# Antibody Fv substitutions against a DUF3293 domain-containing protein

The target was a DUF3293 domain-containing protein from Acetobacteraceae.

Target (residues unprefixed): MVAAAQRWRAAYAATTYRARYRGRRVAVRLGQRGPGWVGQGAFVTGWNPRSVVQGRPANHRAQARLRAVLRGQGLRLAEGFGQPDDDHPGEPMLLAFPLRPALAARIGRAFRQNAVLLVAPRRPARLLWLR

Starting Fv (heavy chain H: and light chain L:, each numbered sequentially): VH: EVQLQESGPSLVKPSQTLSLTCSVTGDSITKGAWSWIRKFPGNKLEYMGYISSSGNTYYHPSLKSRISITRDTSKNQYYLQLNSVTTEDTATYYCARRRFFYWGQGTSVTVSS VL: DIVLTQSPATLSVTPGDSVSLSCRASQSVFLALHWYQQKSHESPRLLIKYIDVLESGIPSRFSGSGSGTDFTLSINSVETEDFGMYFCQQMGQYLSTFGGGTKLEIK

A model of the two together, with the target as the first chain:
Amino acid sequence: MVAAAQRWRAAYAATTYRARYRGRRVAVRLGQRGPGWVGQGAFVTGWNPRSVVQGRPANHRAQARLRAVLRGQGLRLAEGFGQPDDDHPGEPMLLAFPLRPALAARIGRAFRQNAVLLVAPRRPARLLWLR
Amino acid sequence: EVQLQESGPSLVKPSQTLSLTCSVTGDSITKGAWSWIRKFPGNKLEYMGYISSSGNTYYHPSLKSRISITRDTSKNQYYLQLNSVTTEDTATYYCARRRFFYWGQGTSVTVSS
Amino acid sequence: DIVLTQSPATLSVTPGDSVSLSCRASQSVFLALHWYQQKSHESPRLLIKYIDVLESGIPSRFSGSGSGTDFTLSINSVETEDFGMYFCQQMGQYLSTFGGGTKLEIK
Repeated sequence: MVAAAQRWRAAYAATTYRARYRGRRVAVRLGQRGPGWVGQGAFVTGWNPRSVVQGRPANHRAQARLRAVLRGQGLRLAEGFGQPDDDHPGEPMLLAFPLRPALAARIGRAFRQNAVLLVAPRRPARLLWLR
Repeated sequence: EVQLQESGPSLVKPSQTLSLTCSVTGDSITKGAWSWIRKFPGNKLEYMGYISSSGNTYYHPSLKSRISITRDTSKNQYYLQLNSVTTEDTATYYCARRRFFYWGQGTSVTVSS
Repeated sequence: DIVLTQSPATLSVTPGDSVSLSCRASQSVFLALHWYQQKSHESPRLLIKYIDVLESGIPSRFSGSGSGTDFTLSINSVETEDFGMYFCQQMGQYLSTFGGGTKLEIK
């Protein structure tokens, strides 16, 4: 568990998280504050559970399920993308808001993710580690 | 600023191996992923493959049986080998950082008897 | 592979015209859609990244729009320096792909 967490923490810190919502853009990194119009939110994904590469059909189905879950919670969703600094292929993500950390954690665990990125306007963006 | 420069032969005979070198300056090739792209006569671009920061390689399925991308981190260079070339491999070859903010100038390669 | 289909193949215009170039993806590329210009005898130049983010140094007459699978590059009031090839590119998977290109030429 600790070794797995250490392995993935560096990758998350070296990633830029982007999203678009009705013409407005977000680009945030760990330690940066999110925009005020998002408020308290999170970047979540269903792509590649436990950081294990999946086939595209399985990943698309997982992402569709994630959208349905988030819509069912009444959350606003922005299509997003996480791009690593070392040019490793990025991952599709969703920025959901307003979203409390506890619900973000439950959703991330349900989709077998290692972490979710929490965003807030007055606090540095941080990982909520799920494993 | 990162700069890339292709080098290698401009003419290769059919059935031979095309070998190209990309020399990178301005940053270490261990910090990014590095691509080979080619442009055919008629202006079609093909993404041939890349080598990742950790040295893993990813190849276009149509080239998988005959392409090899390697690197030498001590020389800050990476390489393309394309085996068993035909006239259909005639193209301008580019090296580029995978994010595509940095492209080489391109090198024209003709495959002809 | 994600196929990108660009249309039209050729656009003939007079300087000062405004134009739109289309790129359609066979699957969603999320935000990972970029636009390049390539003039004769030059390397491709990045114009727009992530659908609609203008690259530093690119004139504001260029803009991008779209979502999901349908994307547009717009040039407001084409200038003579704008003639050349335009390619869309997806980066949403391990192997990138390019569209077939649109040639922008003087009428």

All structures and binding outcomes below are computer predictions, not measurements.

## H:Lys31Arg and L:Tyr50Met

This mutant had weaker predicted binding than the starting design, which remained the incumbent. In CDR-L2, L:Tyr50 had packed against Arg18 and Phe81, whereas methionine only grazed Arg18. In CDR-H1, arginine lost the lysine's marginal contact with Asp85 and Asp86. The missing aromatic packing was a plausible cause, although neither substitution was isolated.

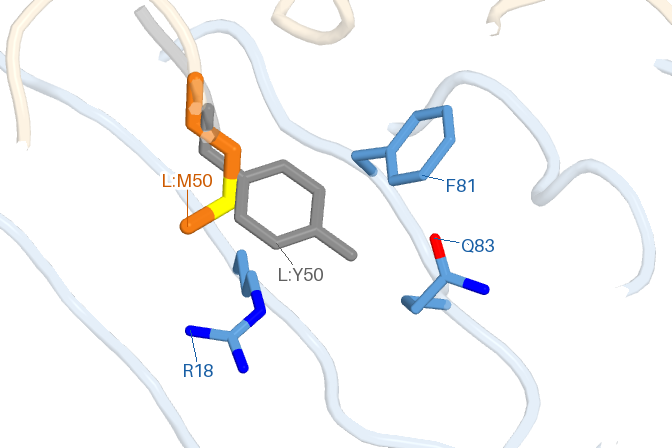
L:Tyr50Met near Arg18, Phe81 and Gln83, with the old side chain gray, the new one orange and target residues blue. In every panel, a dashed line is a polar contact in that particular model; the discussion ignores those that don't recur across predictions.

## L:Ile51Glu and L:Tyr94Leu

Predicted binding fell sharply, and the pair was discarded. L:Ile51 had rested against Arg20, and L:Tyr94 in CDR-L3 against Val53, His88 and Pro89. The mutant could not be placed reliably on the target, leaving no new contacts to explain the loss.

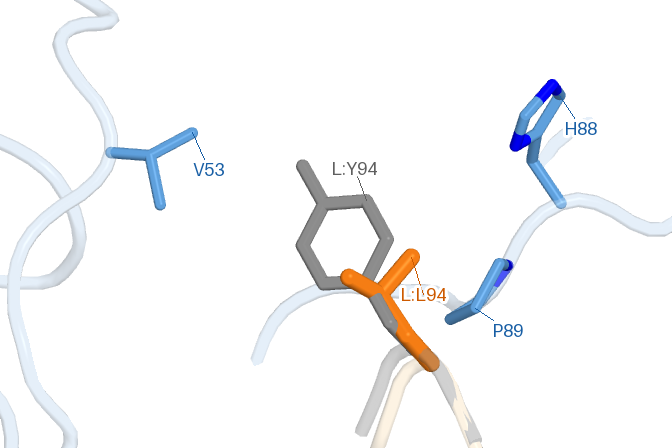
L:Tyr94Leu with Val53, His88 and Pro89.

## H:Arg99Lys

This CDR-H3 substitution was expected to hurt binding and was not kept. Lysine preserved the salt bridge to Asp87, exchanged a hydrogen bond to the Asp85 backbone for one to the Pro84 backbone, and added packing on Gln83. These contacts did not readily explain the decline.

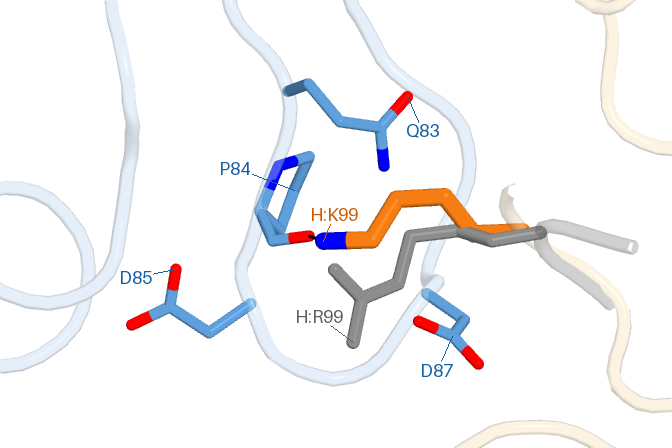
H:Arg99Lys with Gln83, Pro84, Asp85 and Asp87.

## L:Leu31Gln and L:Tyr94Phe

The mutant was predicted to bind far more weakly and was dropped. L:Leu31 in CDR-L1 had lain across the strand segments Arg18–Arg20 and Glu79–Phe81. Glutamine packed only on Arg20 and hydrogen-bonded to the Glu79 backbone, suggesting that a polar amide suited this surface poorly. L:Phe94 also kept Pro89 but lost Val53 and His88, so either substitution could have contributed.

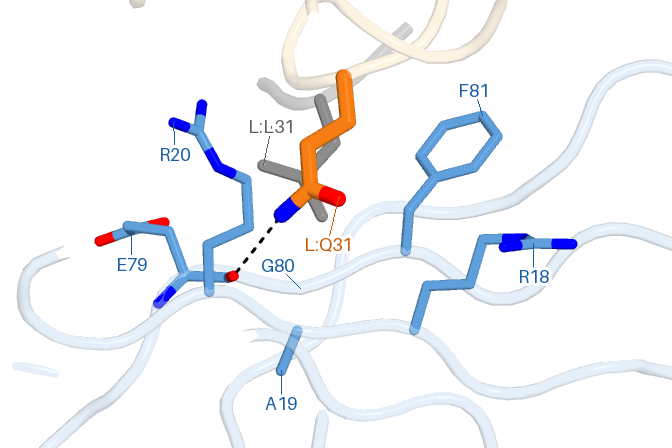
L:Leu31Gln with Arg18–Arg20 and Glu79–Phe81.

## H:Arg98Val and L:Leu31His

A large loss of predicted binding ruled out this pair. H:Arg98 had hydrogen-bonded to the Asp87 backbone and packed on Pro89. Valine cannot form a side-chain hydrogen bond, and histidine is flatter and more polar than the leucine it replaced. The modelled complex was too uncertain to show which mattered.

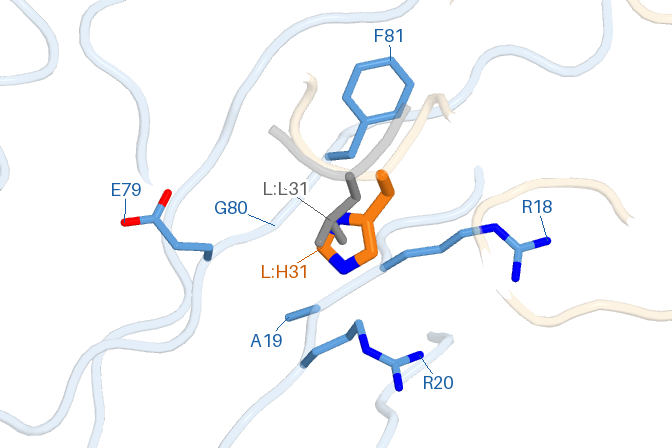
L:Leu31His with Arg18–Arg20 and Glu79–Phe81.

## H:Ser53Gly and L:Leu31Trp

Predicted binding was again much weaker, leaving the incumbent unchanged. Glycine removed the CDR-H2 hydroxyl that had hydrogen-bonded to Asp86, and tryptophan may have been too bulky for the leucine's site on the strands. Without a dependable binding arrangement, both explanations remained conjecture.

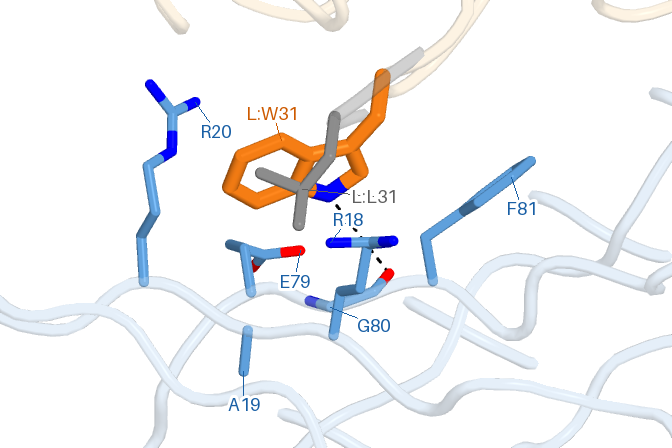
L:Leu31Trp with Arg18–Arg20 and Glu79–Phe81.

## H:Ala33Asn and L:Asp52Gln

Together these substitutions were expected to hurt binding severely, and they were rejected. H:Ala33 in CDR-H1 had hydrogen-bonded through its backbone to Asp86 and Asp87, while L:Asp52 had formed salt bridges with Arg20 and Arg25. The mutant thus altered both an acidic and a basic contact site, and no trustworthy structure emerged to separate the effects.

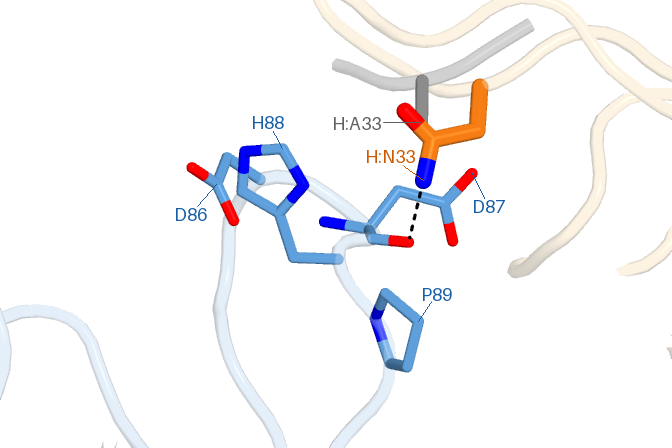
H:Ala33Asn with Asp86, Asp87, His88 and Pro89.

## H:Arg99Gly

Predicted binding was stronger, and this mutant became the incumbent. Glycine gave up the arginine's salt bridge to Asp87 and its hydrogen bond to the Asp85 backbone, but bonded to Asp87 through its own backbone. L:Phe30 also gained packing on Arg56. Since glycine outperformed both arginine and lysine, a long basic side chain may have crowded a site where H:Arg97 already paired with Asp87.

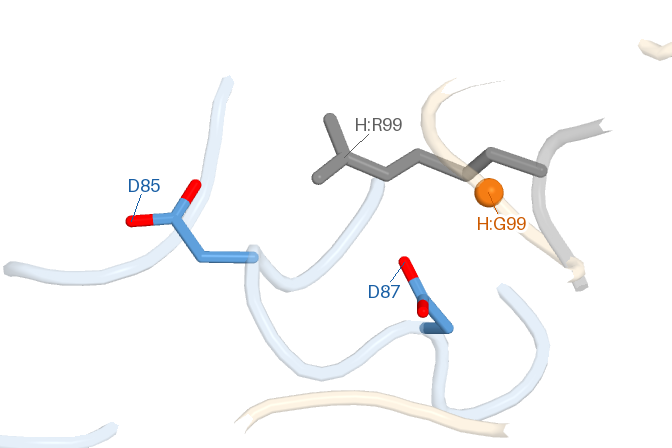
H:Arg99Gly with Asp85 and Asp87.

## H:Gly32Lys and L:Gly92Leu

The pair was expected to help binding and was carried forward. Both glycines had made only slight contact with the target. In CDR-H1, lysine packed on Asp87 and hydrogen-bonded to the Asp85 backbone, bringing positive charge to an acidic loop. In CDR-L3, leucine packed on the nonpolar rings of Trp47 and Pro92. Either could have driven the gain, which came despite lost contacts with Arg56.

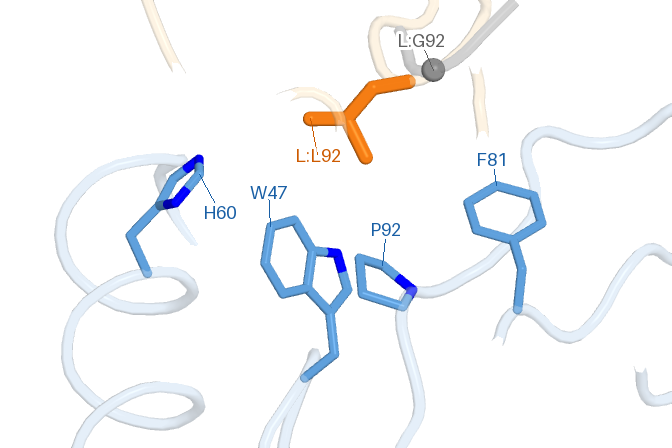
L:Gly92Leu with Trp47, His60, Phe81 and Pro92.

## H:Ser53Asn and H:Arg98Asn

This mutant bound more weakly in the prediction and was set aside. H:Asn53 retained the hydrogen bond to Asp86, but the shorter H:Asn98 scarcely reached Asp87 and Pro89. Neighboring H:Lys32, H:Ala33 and H:Arg97 also lost interactions with Asp87. Removing the arginine was therefore the likelier cause.

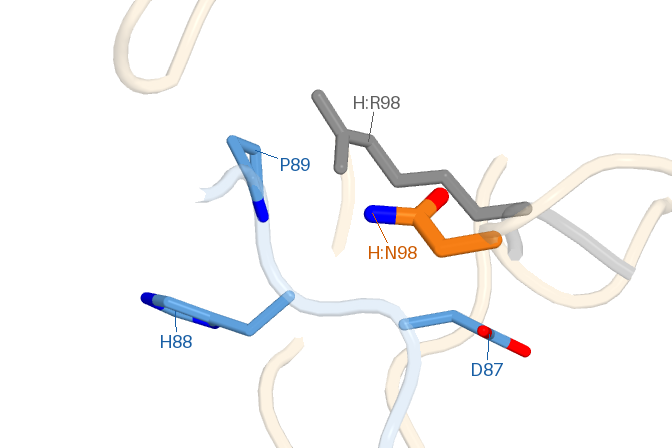
H:Arg98Asn with Asp87, His88 and Pro89.

## H:Ala33Tyr and L:Gln27Glu

Stronger predicted binding made this mutant the new incumbent. Tyrosine kept the alanine's backbone hydrogen bonds and extended its packing from Asp87 to the whole Asp86–Pro89 stretch. In CDR-L1, glutamate turned a hydrogen bond with the helical Arg56 into a salt bridge and also hydrogen-bonded to His60. Broader packing and better charge pairing both plausibly helped, although H:Ser53 lost its bond to Asp86 and L:Tyr94 its contact with His88.

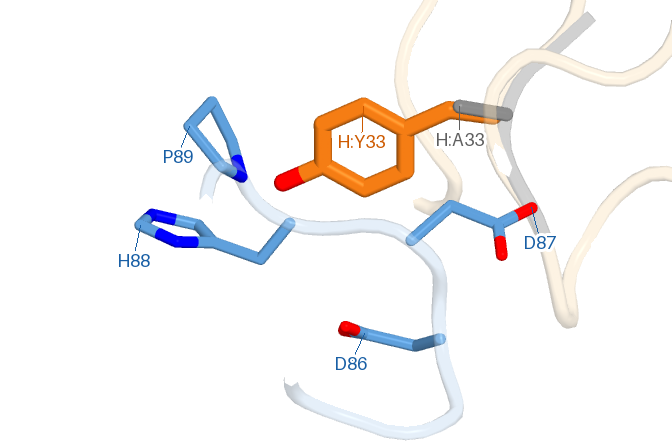
H:Ala33Tyr with Asp86, Asp87, His88 and Pro89.

## H:Gly99Ser and L:Tyr94Pro

Predicted binding was essentially unchanged, so the incumbent stood. Serine lost the glycine's backbone hydrogen bond to Asp87, while H:Arg98 gained packing there. Proline packed on Pro89 as the tyrosine had, suggesting that L:94 did not require an aromatic ring in this background.

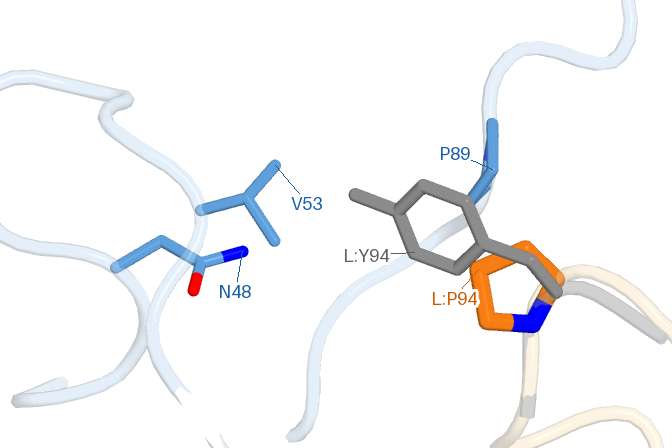
L:Tyr94Pro with Asn48, Val53 and Pro89.

## H:Tyr50Trp

This CDR-H2 substitution was expected neither to help nor to hurt, and was not adopted. Both rings merely brushed Pro89, so the extra bulk apparently found little to engage. H:Tyr33 traded its packing on Pro89 for a hydrogen bond to His88.

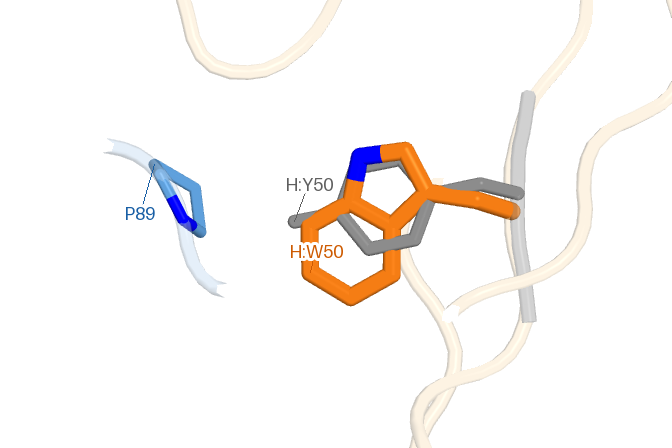
H:Tyr50Trp with Pro89.

## L:Asp52Gln and L:Val53Gln

The mutant roughly matched the incumbent in predicted binding and did not replace it. L:Gln52 lost the salt bridges but hydrogen-bonded to Arg20 and the Gly23 backbone, while L:Gln53 packed on Arg25, which valine had only skimmed. This tolerance suggested that H:Ala33Asn had caused the earlier loss with L:Asp52Gln, though the backgrounds differed.

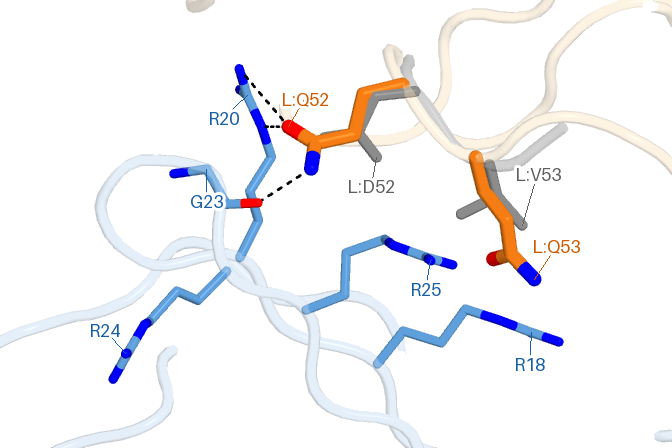
L:Asp52Gln and L:Val53Gln with Arg18, Arg20, Gly23, Arg24 and Arg25.

## L:Ser28Tyr and L:Asp52Met

No clear change in binding was predicted, and the incumbent was retained. Methionine packed along Arg20 and Arg25 without pairing with their charges. In CDR-L1, tyrosine replaced a faint His60 contact with packing and a hydrogen bond at Glu79. Either the salt bridges contributed little or the new contacts offset their loss.

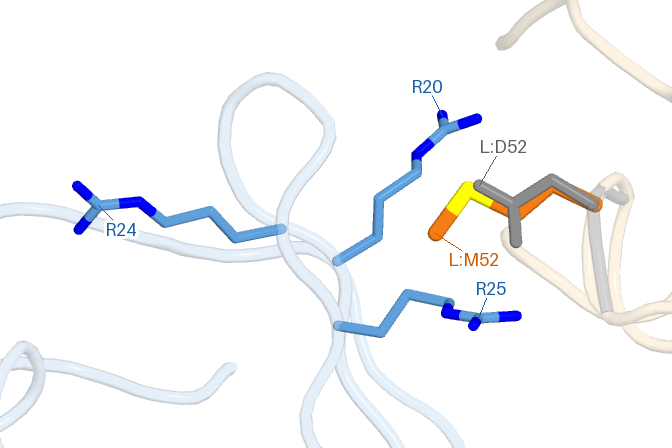
L:Asp52Met with Arg20, Arg24 and Arg25.

## L:Leu31Gln and L:Ile51Glu

These substitutions greatly weakened predicted binding and were not retained. Of the leucine's partners on the strands, glutamine kept only Phe81. L:Glu51 formed a salt bridge with Arg20, but the framework residue L:Gly66 lost its backbone hydrogen bond to that arginine. The new ion pair apparently could not make up for the lost nonpolar packing.

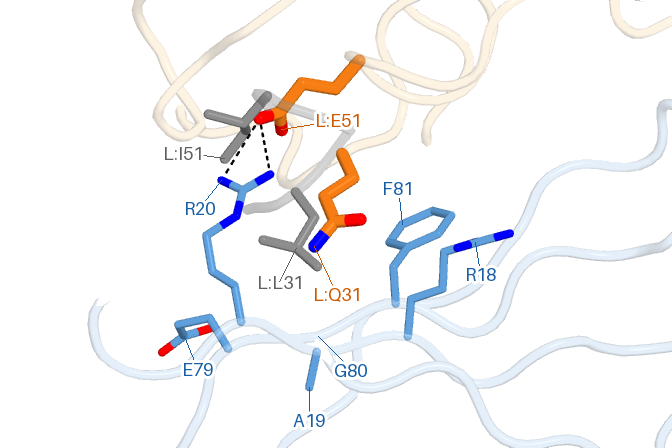
L:Leu31Gln and L:Ile51Glu with Arg18–Arg20 and Glu79–Phe81.

## Final design

The best design carried H:Gly32Lys, H:Ala33Tyr, H:Arg99Gly, L:Gln27Glu and L:Gly92Leu. Its predicted binding was far stronger than that of the starting Fv, and its interface was modelled with confidence.

Final Fv: VH: EVQLQESGPSLVKPSQTLSLTCSVTGDSITKKYWSWIRKFPGNKLEYMGYISSSGNTYYHPSLKSRISITRDTSKNQYYLQLNSVTTEDTATYYCARRGFFYWGQGTSVTVSS VL: DIVLTQSPATLSVTPGDSVSLSCRASESVFLALHWYQQKSHESPRLLIKYIDVLESGIPSRFSGSGSGTDFTLSINSVETEDFGMYFCQQMLQYLSTFGGGTKLEIK

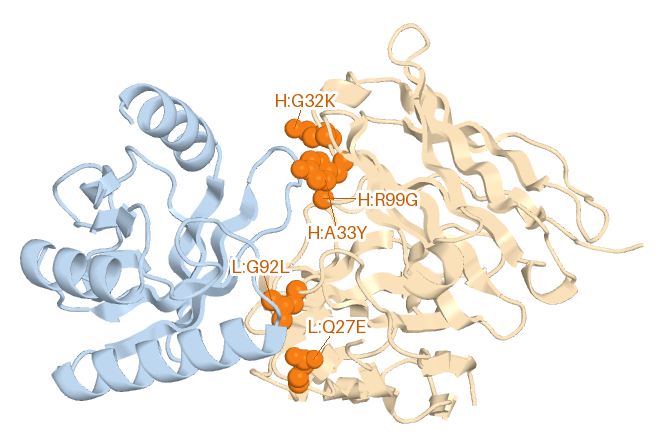
The final complex, with the target pale blue, the binder pale orange and side chains that differ from the start as orange spheres.

## What the predictions favored

At the acidic Asp85–Pro89 loop, the predictions favored basic side chains at H:32, H:97 and H:98, tyrosine at H:33, and a small residue at H:99. On the strands, they favored leucine at L:31 across Arg18–Arg20 and Glu79–Phe81, flanked by L:Tyr50 and L:Ile51. They also favored glutamate at L:27 facing Arg56 and His60, and nonpolar packing from L:Phe30 and L:Leu92 on Trp47 and Pro92. H:50 accepted either aromatic tested, and L:52 tolerated uncharged side chains.

The changes to avoid were polar or bulky replacements of L:Leu31, glutamate at L:51, shortening of H:Arg98 and a long basic residue at H:99. Asparagine at H:33 and methionine at L:50 were also suspect. Apart from those at H:99 and H:50, these preferences rested on paired substitutions or modelled contacts alone, so individual contributions remained inferences.